# Changing a nanobody one residue at a time against a MIP18 family-like protein

The target was a MIP18 family-like domain-containing protein from Rhodothermales.

Target sequence: MSMPVPSRLELVERLRSVIDPELGLNIVDLGLIYDLQVSPDGTVEIKLTMTTPACPMSSYIKQEVARVLQRTPGIRRGIIELVWEPPWSPYMIDPEVRRYRFPMYARYY

Starting nanobody, numbered sequentially along the chain: EVQLVESGGGVVQPGGSLRLSCAASGFTISDYVMYWYRQAAGIERELIASINTAGGTFYVDSVKGRFTISRDNSENTMYLQMNSLRAEDTGLYYCTAVEEDYLEFEADGDFGYWGQGTLVTVSS

Folding the sequences together gives this model.
């Protein structure tokens, strides 16, 4: 029996388990996921960025994302792409996290 | 034909050193992020070190300060220098290569190109 294809929201929740070890925040709250699409055939496509270009940790984070998606029931294959446009900025951090942990950036909604 | 071939494994006493090699053919390693994984018996493969196309390195905590990853693009070969070896370092060591900005995976498959592995045994 085929597994149901997970929703985009379910994938986002699972991806909260991937932590950027420098900031101690998950990649969803950091705003590192620029695009996430899941097809009816079980293919996931994700576009990720990093907080700094050429970050040595990008390979670790990319591999951890792949592992989370690969272990998700209903996913048959996936494509992970690192993207750099637009450049990441602290204003991409989740507004609640930004308000409590980074108040200097909280004035933008 | 794309191939990664690991070598340099062997039996060593605790505190000893080994240097692993990962020779690539059929593609140019300079365009790839290169990784070392290890697998102890009965355990999933674990990432231990990586080196990106710019030469930036990442190590998991259990090997930091003891292992050094490097590459020689002119010889199309990656290395892992392993010092201060411990019994928990025993396992099958694999190298792998994945494009830096792009990764494809299948549900039951490995990522990127993989070698067959080289066995490291640290015996007391």
């Amino acid at each position: 029996m085929s597994m149901p294809v997970p929703s985009r929201l379910e994938l986002v929740e699972r991806l909260r388990s991937v932590i950027d070890p420098e900031l101690g925040l998950n990649i969803v709250d950091l705003g590192l996921i620029y695009d996430l699409q899941v097809s009816p055939d079980g293919t996931v496509e994700i576009k990720l960025t990093m907080t700094t270009p050429a970050c040595p940790m990008s390979s670790y984070i990319k591999q951890e994302v792949a592992r989370v998606l690969q272990r998700t029931p209903g996913i048959r294959r996936g494509i992970i792409e690192l993207v750099w446009e637009p450049p990441w900025s602290p204003y991409m951090i989740d507004p609640e996290v930004r308000r409590y942990r980074f108040p200097m950036y909280a004035r933008y909604y | 034909e794309v191939q990664l071939v690991e070598s340099g494994g062997g039996v060593v006493q605790p505190g000893g050193s080994l240097r692993l090699s990962c020779a690539a053919s059929g593609f140019t390693i300079s365009d790839y992020v290169m990784y070392w994984y290890r697998q102890a018996a009965g355990i999933e493969r674990e990432l231990i070190a990586s080196i990106n196309t710019a030469g930036g390195t990442f190590y998991v905590d259990s090997v930091k300060g003891r292992f050094t990853i490097s590459r020689d693009n002119s010889e199309n070969t990656m290395y892992l220098q392993m010092n201060s070896l411990r019994a928990e370092d025993t396992g099958l060591y694999y190298c792998t290569a994945v494009e830096e900005d792009y990764l494809e995976f299948e549900a039951d498959g490995d990522f990127g190109y993989w070698g067959q592995g080289t066995l490291v045994t640290v015996s007391s």

All structures and shifts in binding described here came from computation, not measurement.

## 1. E106→D

The first candidate carried E106→D in the binder's CDR3 loop, and the predicted call was no real effect on binding. Glutamate and aspartate both hydrogen-bonded to target Q70 through their backbone, which probably explains why side-chain length mattered little. Elsewhere, binder L47 gained packing against target Y60, while binder A107 lost its backbone bond to Q70. The starting nanobody remained the working design.

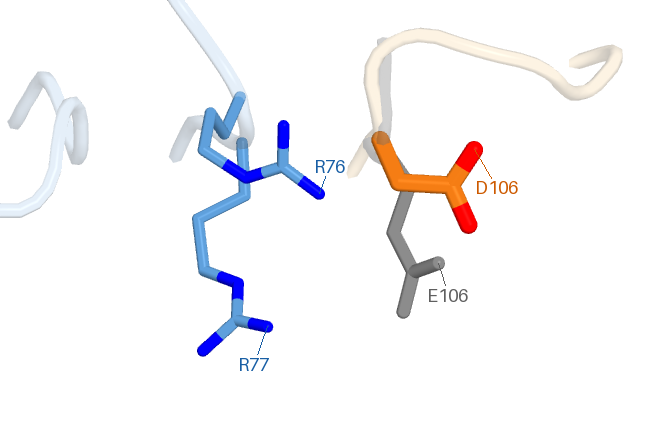
E106→D, with the old side chain in gray, the new one in orange, and target R76 and R77 in blue. The close-ups each come from a single predicted structure, whose polar contacts are dashed; some don't hold up in repeat predictions, and the text doesn't count them.

## 2. F105→D

The binder was changed by F105→D in CDR3, and what followed was a severe impairment of predicted binding. The phenylalanine had nestled among target A66, L69, Q70, I75, R77, G78 and I80, between a helix and a strand, with its backbone bonded to that of G78. With aspartate, no reliable complex emerged. A short, charged side chain probably could neither fill this largely nonpolar pocket nor repay the cost of leaving water. F105 stayed.

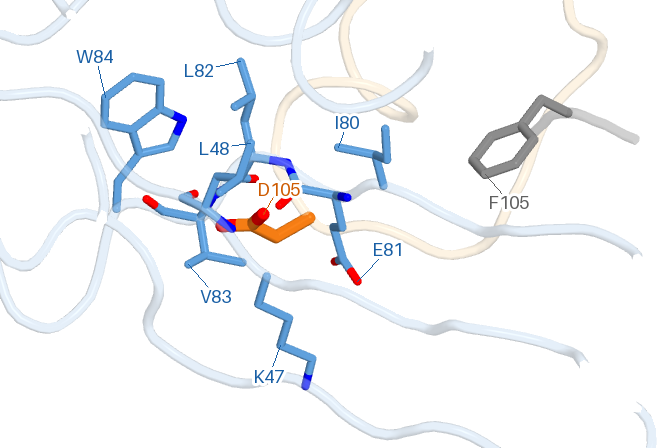
F105→D laid onto the earlier design's pose, with target residues including K47, L48, I80 and L82.

## 3. L103→F

The L103→F candidate's modelled affinity stayed about level with the working design's. Either residue at this CDR3 position rested against target K62 and I80 and paired with the I80 backbone, suggesting that the site accepted a larger hydrophobic group without rewarding it. Binder N52 gained a hydrogen bond to the backbone of target A54, and binder F105 lost touch with target R77. Leucine was retained.

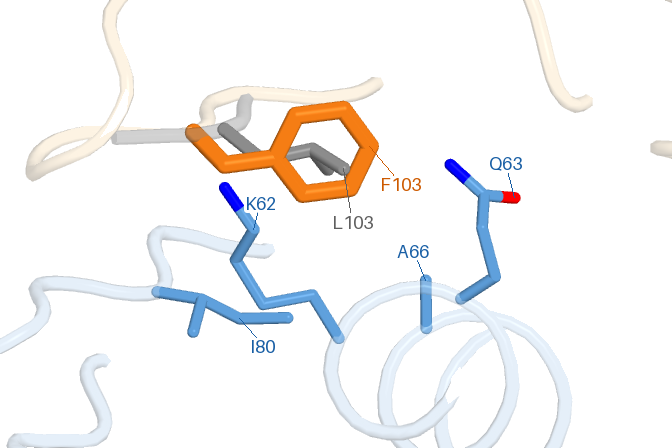
L103→F with target K62, Q63, A66 and I80.

## 4. F111→Y

Under F111→Y, in CDR3, predicted binding improved. Phenylalanine had lain against A66 and Q70 on the target helix, whereas tyrosine lay against Q63 and A66 and hydrogen-bonded to Q63. Binder Y35 also gained a bond to the backbone of target S59, binder E44 a salt bridge to target R71, and binder L47 contact with target Y60. Binder F105 lost its contact with target R77, and binder A107 its bond to target Q70.

The benefit may have come from this wider resettling along the helix more than from the new hydroxyl's own bonding. The candidate became the working design.

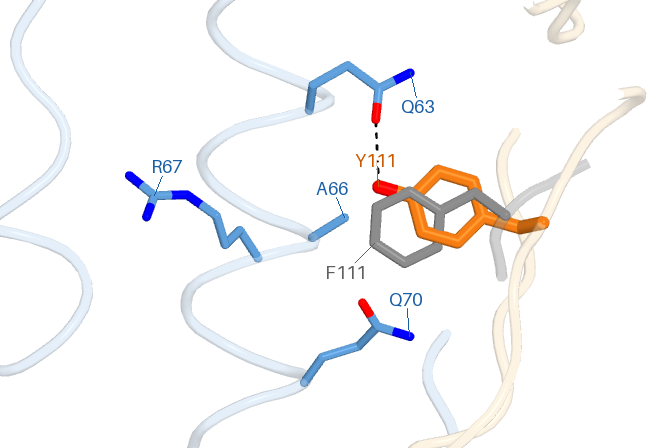
F111→Y with target Q63, A66, R67 and Q70.

## 5. Y35→N

Next came Y35→N in CDR1, and the prediction was enhanced binding. The tyrosine had pressed against target S59 and Q63, hydrogen-bonding to Q63 and the S59 backbone. Asparagine kept only the bond to Q63. Around it, binder V33, L103 and F105 gained packing against target S59, Q63 and I75, respectively. Binder S50 lost a bond to S59, and binder Y111 lost packing and a bond to Q63.

A smaller residue plausibly let its neighbours settle more comfortably against the helix. N35 was carried forward alongside Y111.

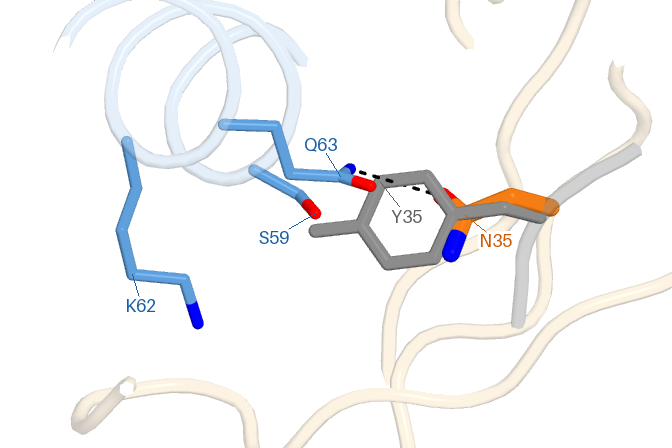
Y35→N with target S59, K62 and Q63.

## 6. D101→N

Changing CDR3 by D101→N had no net effect on computed binding. Both residues leaned on target L82 and paired with its backbone. Main-chain pairing does not require a charged side chain, so the charge was apparently dispensable. The change was not kept.

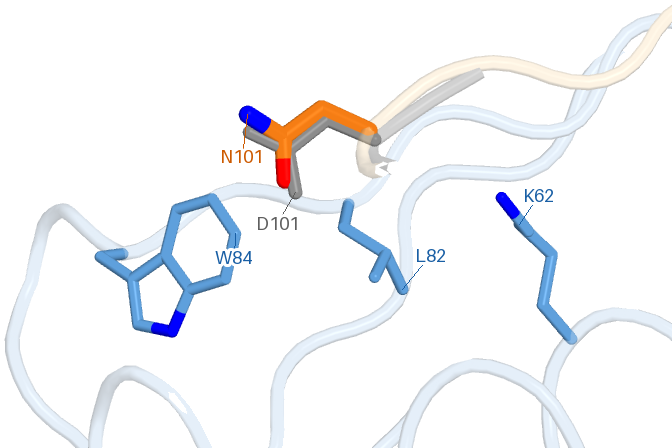
D101→N with target K62, L82 and W84.

## 7. N35→D

The N35→D candidate's affinity was expected to roughly match the working design's. This CDR1 residue traded its hydrogen bond to target Q63 for one to target S59, while binder L103 and F105 lost their respective contacts with target Q63 and I75. Since asparagine and aspartate are similar in size, compactness seemed to matter more here than charge or bonding partner. N35 stayed.

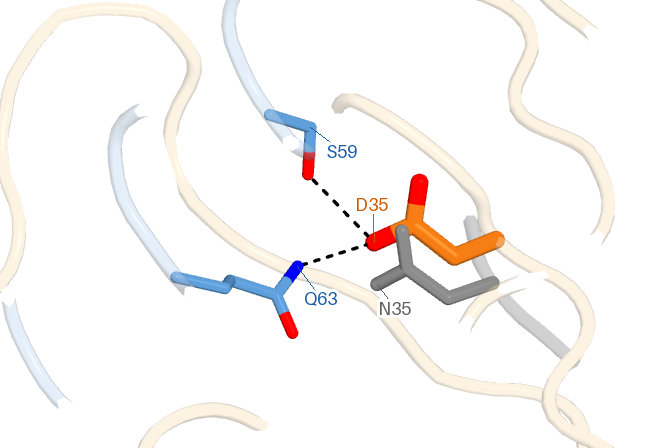
N35→D with target S59 and Q63.

## 8. Y111→F

Predicted binding under the reversal Y111→F was preserved. In the working design, tyrosine touched target A66 and bonded to the backbone of Q63. Phenylalanine instead packed against target Q63, A66 and R67. Binder L47 lost contact with target Y60, and binder E104 lost a salt bridge to target R77.

Tyrosine's earlier advantage may therefore have depended on its surroundings, since binder position 35 had changed in the meantime. The working design kept Y111.

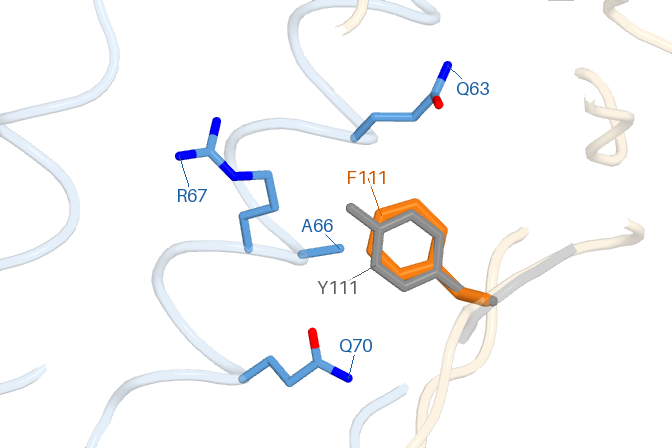
Y111→F with target Q63, A66, R67 and Q70.

## 9. A107→S

For A107→S in CDR3, the predicted call was essentially unchanged binding. Like alanine, serine sat against R76 in a target loop and paired with its backbone. A backbone bond to target Q70 disappeared, as did binder L103's contact with target Q63. The added hydroxyl found no evident partner, and alanine was retained.

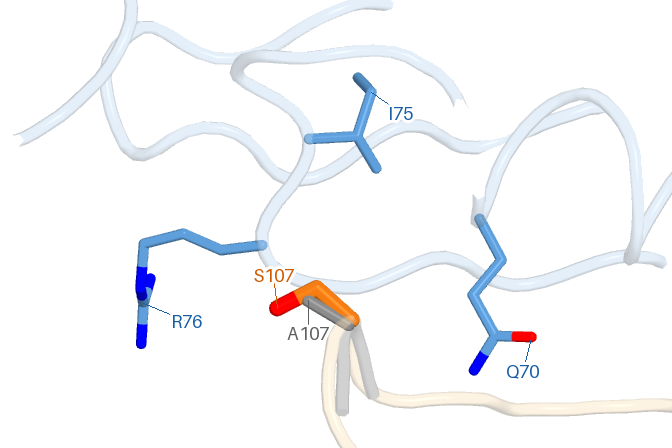
A107→S with target Q70, I75 and R76.

## 10. Y111→P

The binder was changed by Y111→P, with no net consequence for modelled binding. Proline gave up tyrosine's contact with target A66 and its bond to the Q63 backbone, and only grazed Q70. The salt bridge between binder E104 and target R77 also went. That so drastic a swap was tolerated suggested that position 111 contributed little by this stage. Y111 nevertheless stayed.

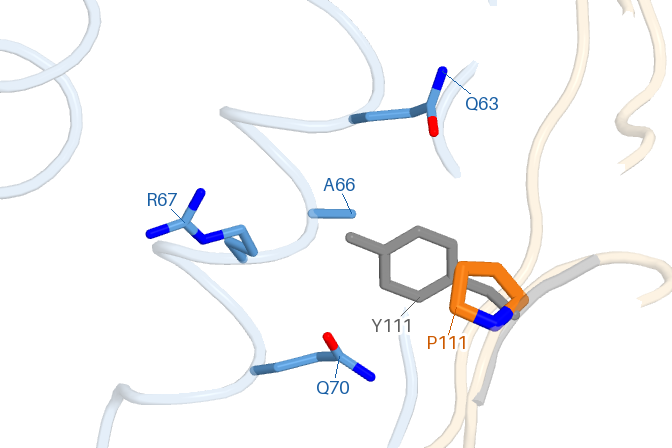
Y111→P with target Q63, A66, R67 and Q70.

## 11. F58→T

The F58→T candidate's predicted affinity sank far below the working design's. From CDR2, the phenylalanine had covered a hydrophobic patch formed by target P21, P56, M57 and Y60. Threonine reached only P56 and M57, and binder L103 also lost contact with target Q63. The smaller, more polar residue probably left too much of the patch uncovered, particularly the Y60 ring. The change was discarded.

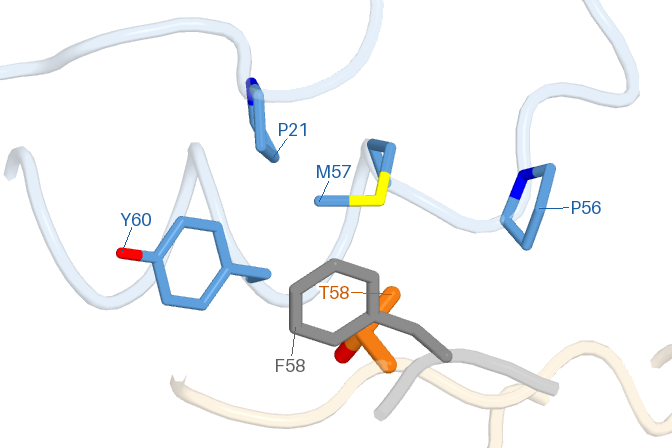
F58→T with target P21, P56, M57 and Y60.

## 12. S50→Y

Binding under S50→Y, also in CDR2, was predicted to improve. Serine had scarcely reached target Q63. Tyrosine packed against target S59 and Y60 and hydrogen-bonded to the backbone at P56, S59 and Y60. Binder Y102 also gained contact with target E81, while binder F58 lost contact with target P21.

The long side chain likely filled unused space, bringing both a ring and a hydroxyl to the start of the target helix. Y50 joined N35 and Y111 in the working design.

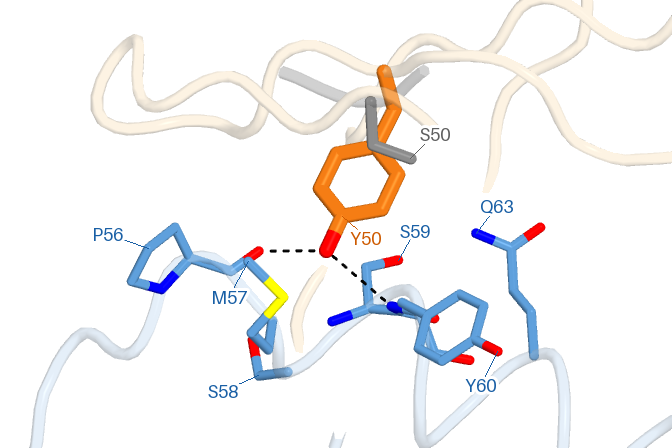
S50→Y with target P56, M57, S58, S59, Y60 and Q63.

## 13. A107→E

The next candidate carried A107→E, and the prediction was no appreciable shift in binding. Glutamate kept alanine's packing and backbone pairing with target R76 and added a salt bridge to it. Charged groups give up favorable interactions with water when they pair, which may have cancelled the gain. A107 stayed.

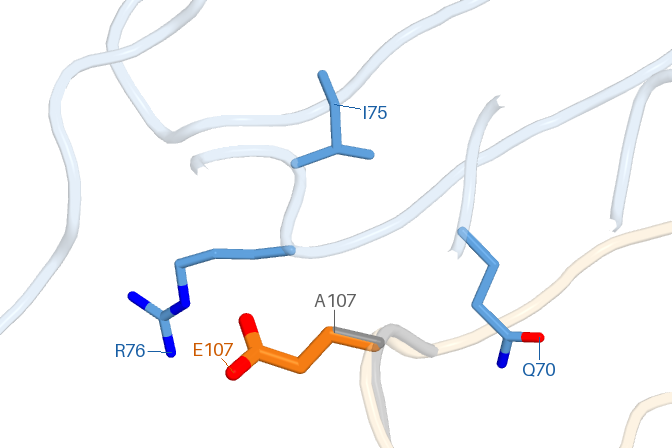
A107→E with target Q70, I75 and R76.

## 14. F105→K

The binder was changed by F105→K, and a large loss of computed binding followed. Phenylalanine had occupied the pocket lined by target A66, L69, I75 and I80, but the lysine variant could not be placed on the target with confidence. A long, positive side chain thus fared poorly, as a short, negative one had, pointing to a need for nonpolar bulk. F105 was retained.

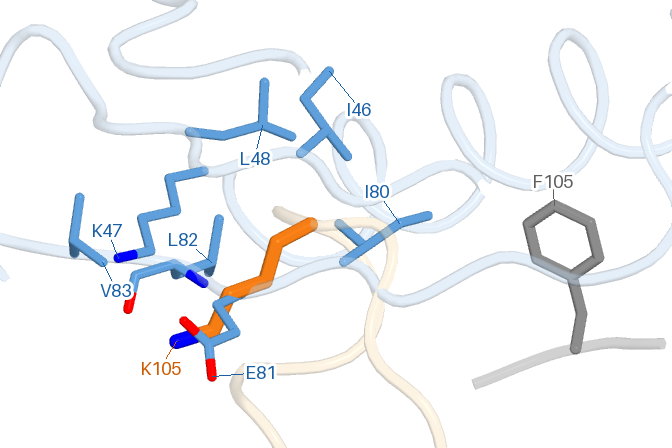
F105→K laid onto the earlier design's pose, with target residues including I46, L48, I80 and L82.

## 15. F105→D

With F105→D, now made in the updated working design, predicted affinity again fell steeply. The ring's packing and the backbone bond to target G78 gave way to a complex too uncertain to interpret. The changes adopted at binder positions 35, 50 and 111 apparently could not compensate for the missing phenylalanine. The candidate was dropped.

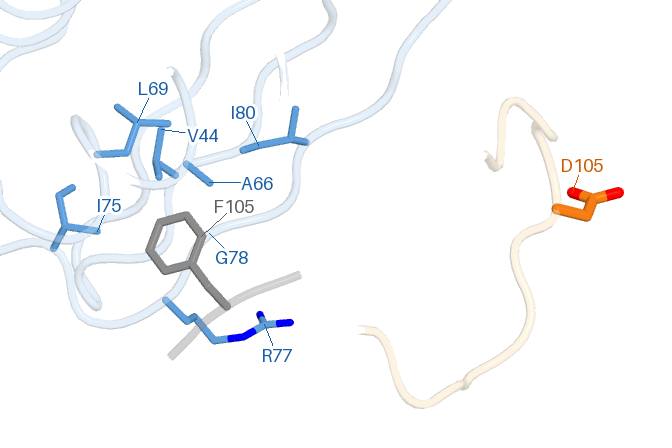
F105→D laid onto the earlier design's pose, with target residues including A66, L69, I75 and I80.

## 16. D101→N

Under D101→N, this time with Y50 present, modelled binding was preserved. Packing and backbone pairing with target L82 survived as before, again suggesting that this contact did not rely on charge. D101 stayed.

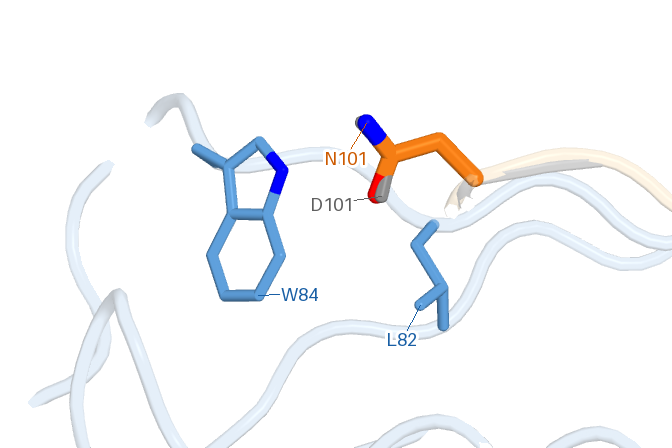
D101→N with target L82 and W84.

## The resulting design

The best design overall was candidate 12, carrying Y35→N + S50→Y + F111→Y. It was predicted to bind far better than the starting nanobody, and its interface was modelled with confidence.

Final sequence: EVQLVESGGGVVQPGGSLRLSCAASGFTISDYVMNWYRQAAGIERELIAYINTAGGTFYVDSVKGRFTISRDNSENTMYLQMNSLRAEDTGLYYCTAVEEDYLEFEADGDYGYWGQGTLVTVSS

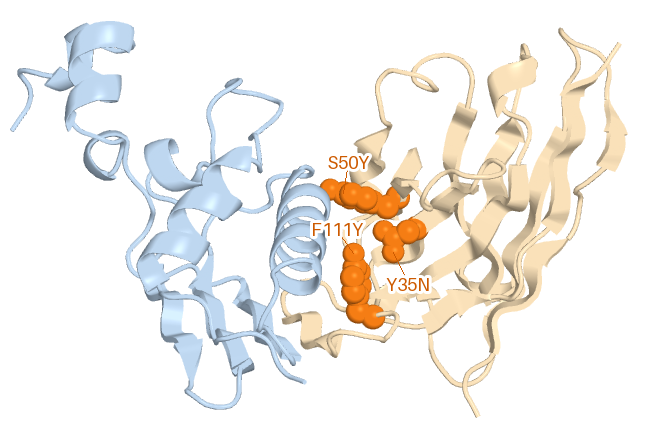
The whole final complex, with the target in pale blue, the binder in pale orange and the side chains that differ from the start as orange spheres.

## What this target wants from a binder

Above all, the predictions favored keeping large hydrophobic side chains at binder positions 105 and 58. F105 sat between the target's helix and strand, and F58 covered target M57 and Y60. Near the start of that helix, they favored a tyrosine at binder position 50, able to reach the target backbone, and a compact polar residue, asparagine or aspartate, at position 35.

Much of CDR3 held on through its backbone, pairing with target R76, G78, I80 and L82. This probably explains why binder positions 101, 103 and 107 tolerated the changes tried, as did 106, whose backbone bonded to target Q70. Tyrosine at binder position 111 helped at first but later proved replaceable.

The predictions argued against a charged residue at position 105 or a small polar one at 58, and offered no reward for an added salt bridge to target R76.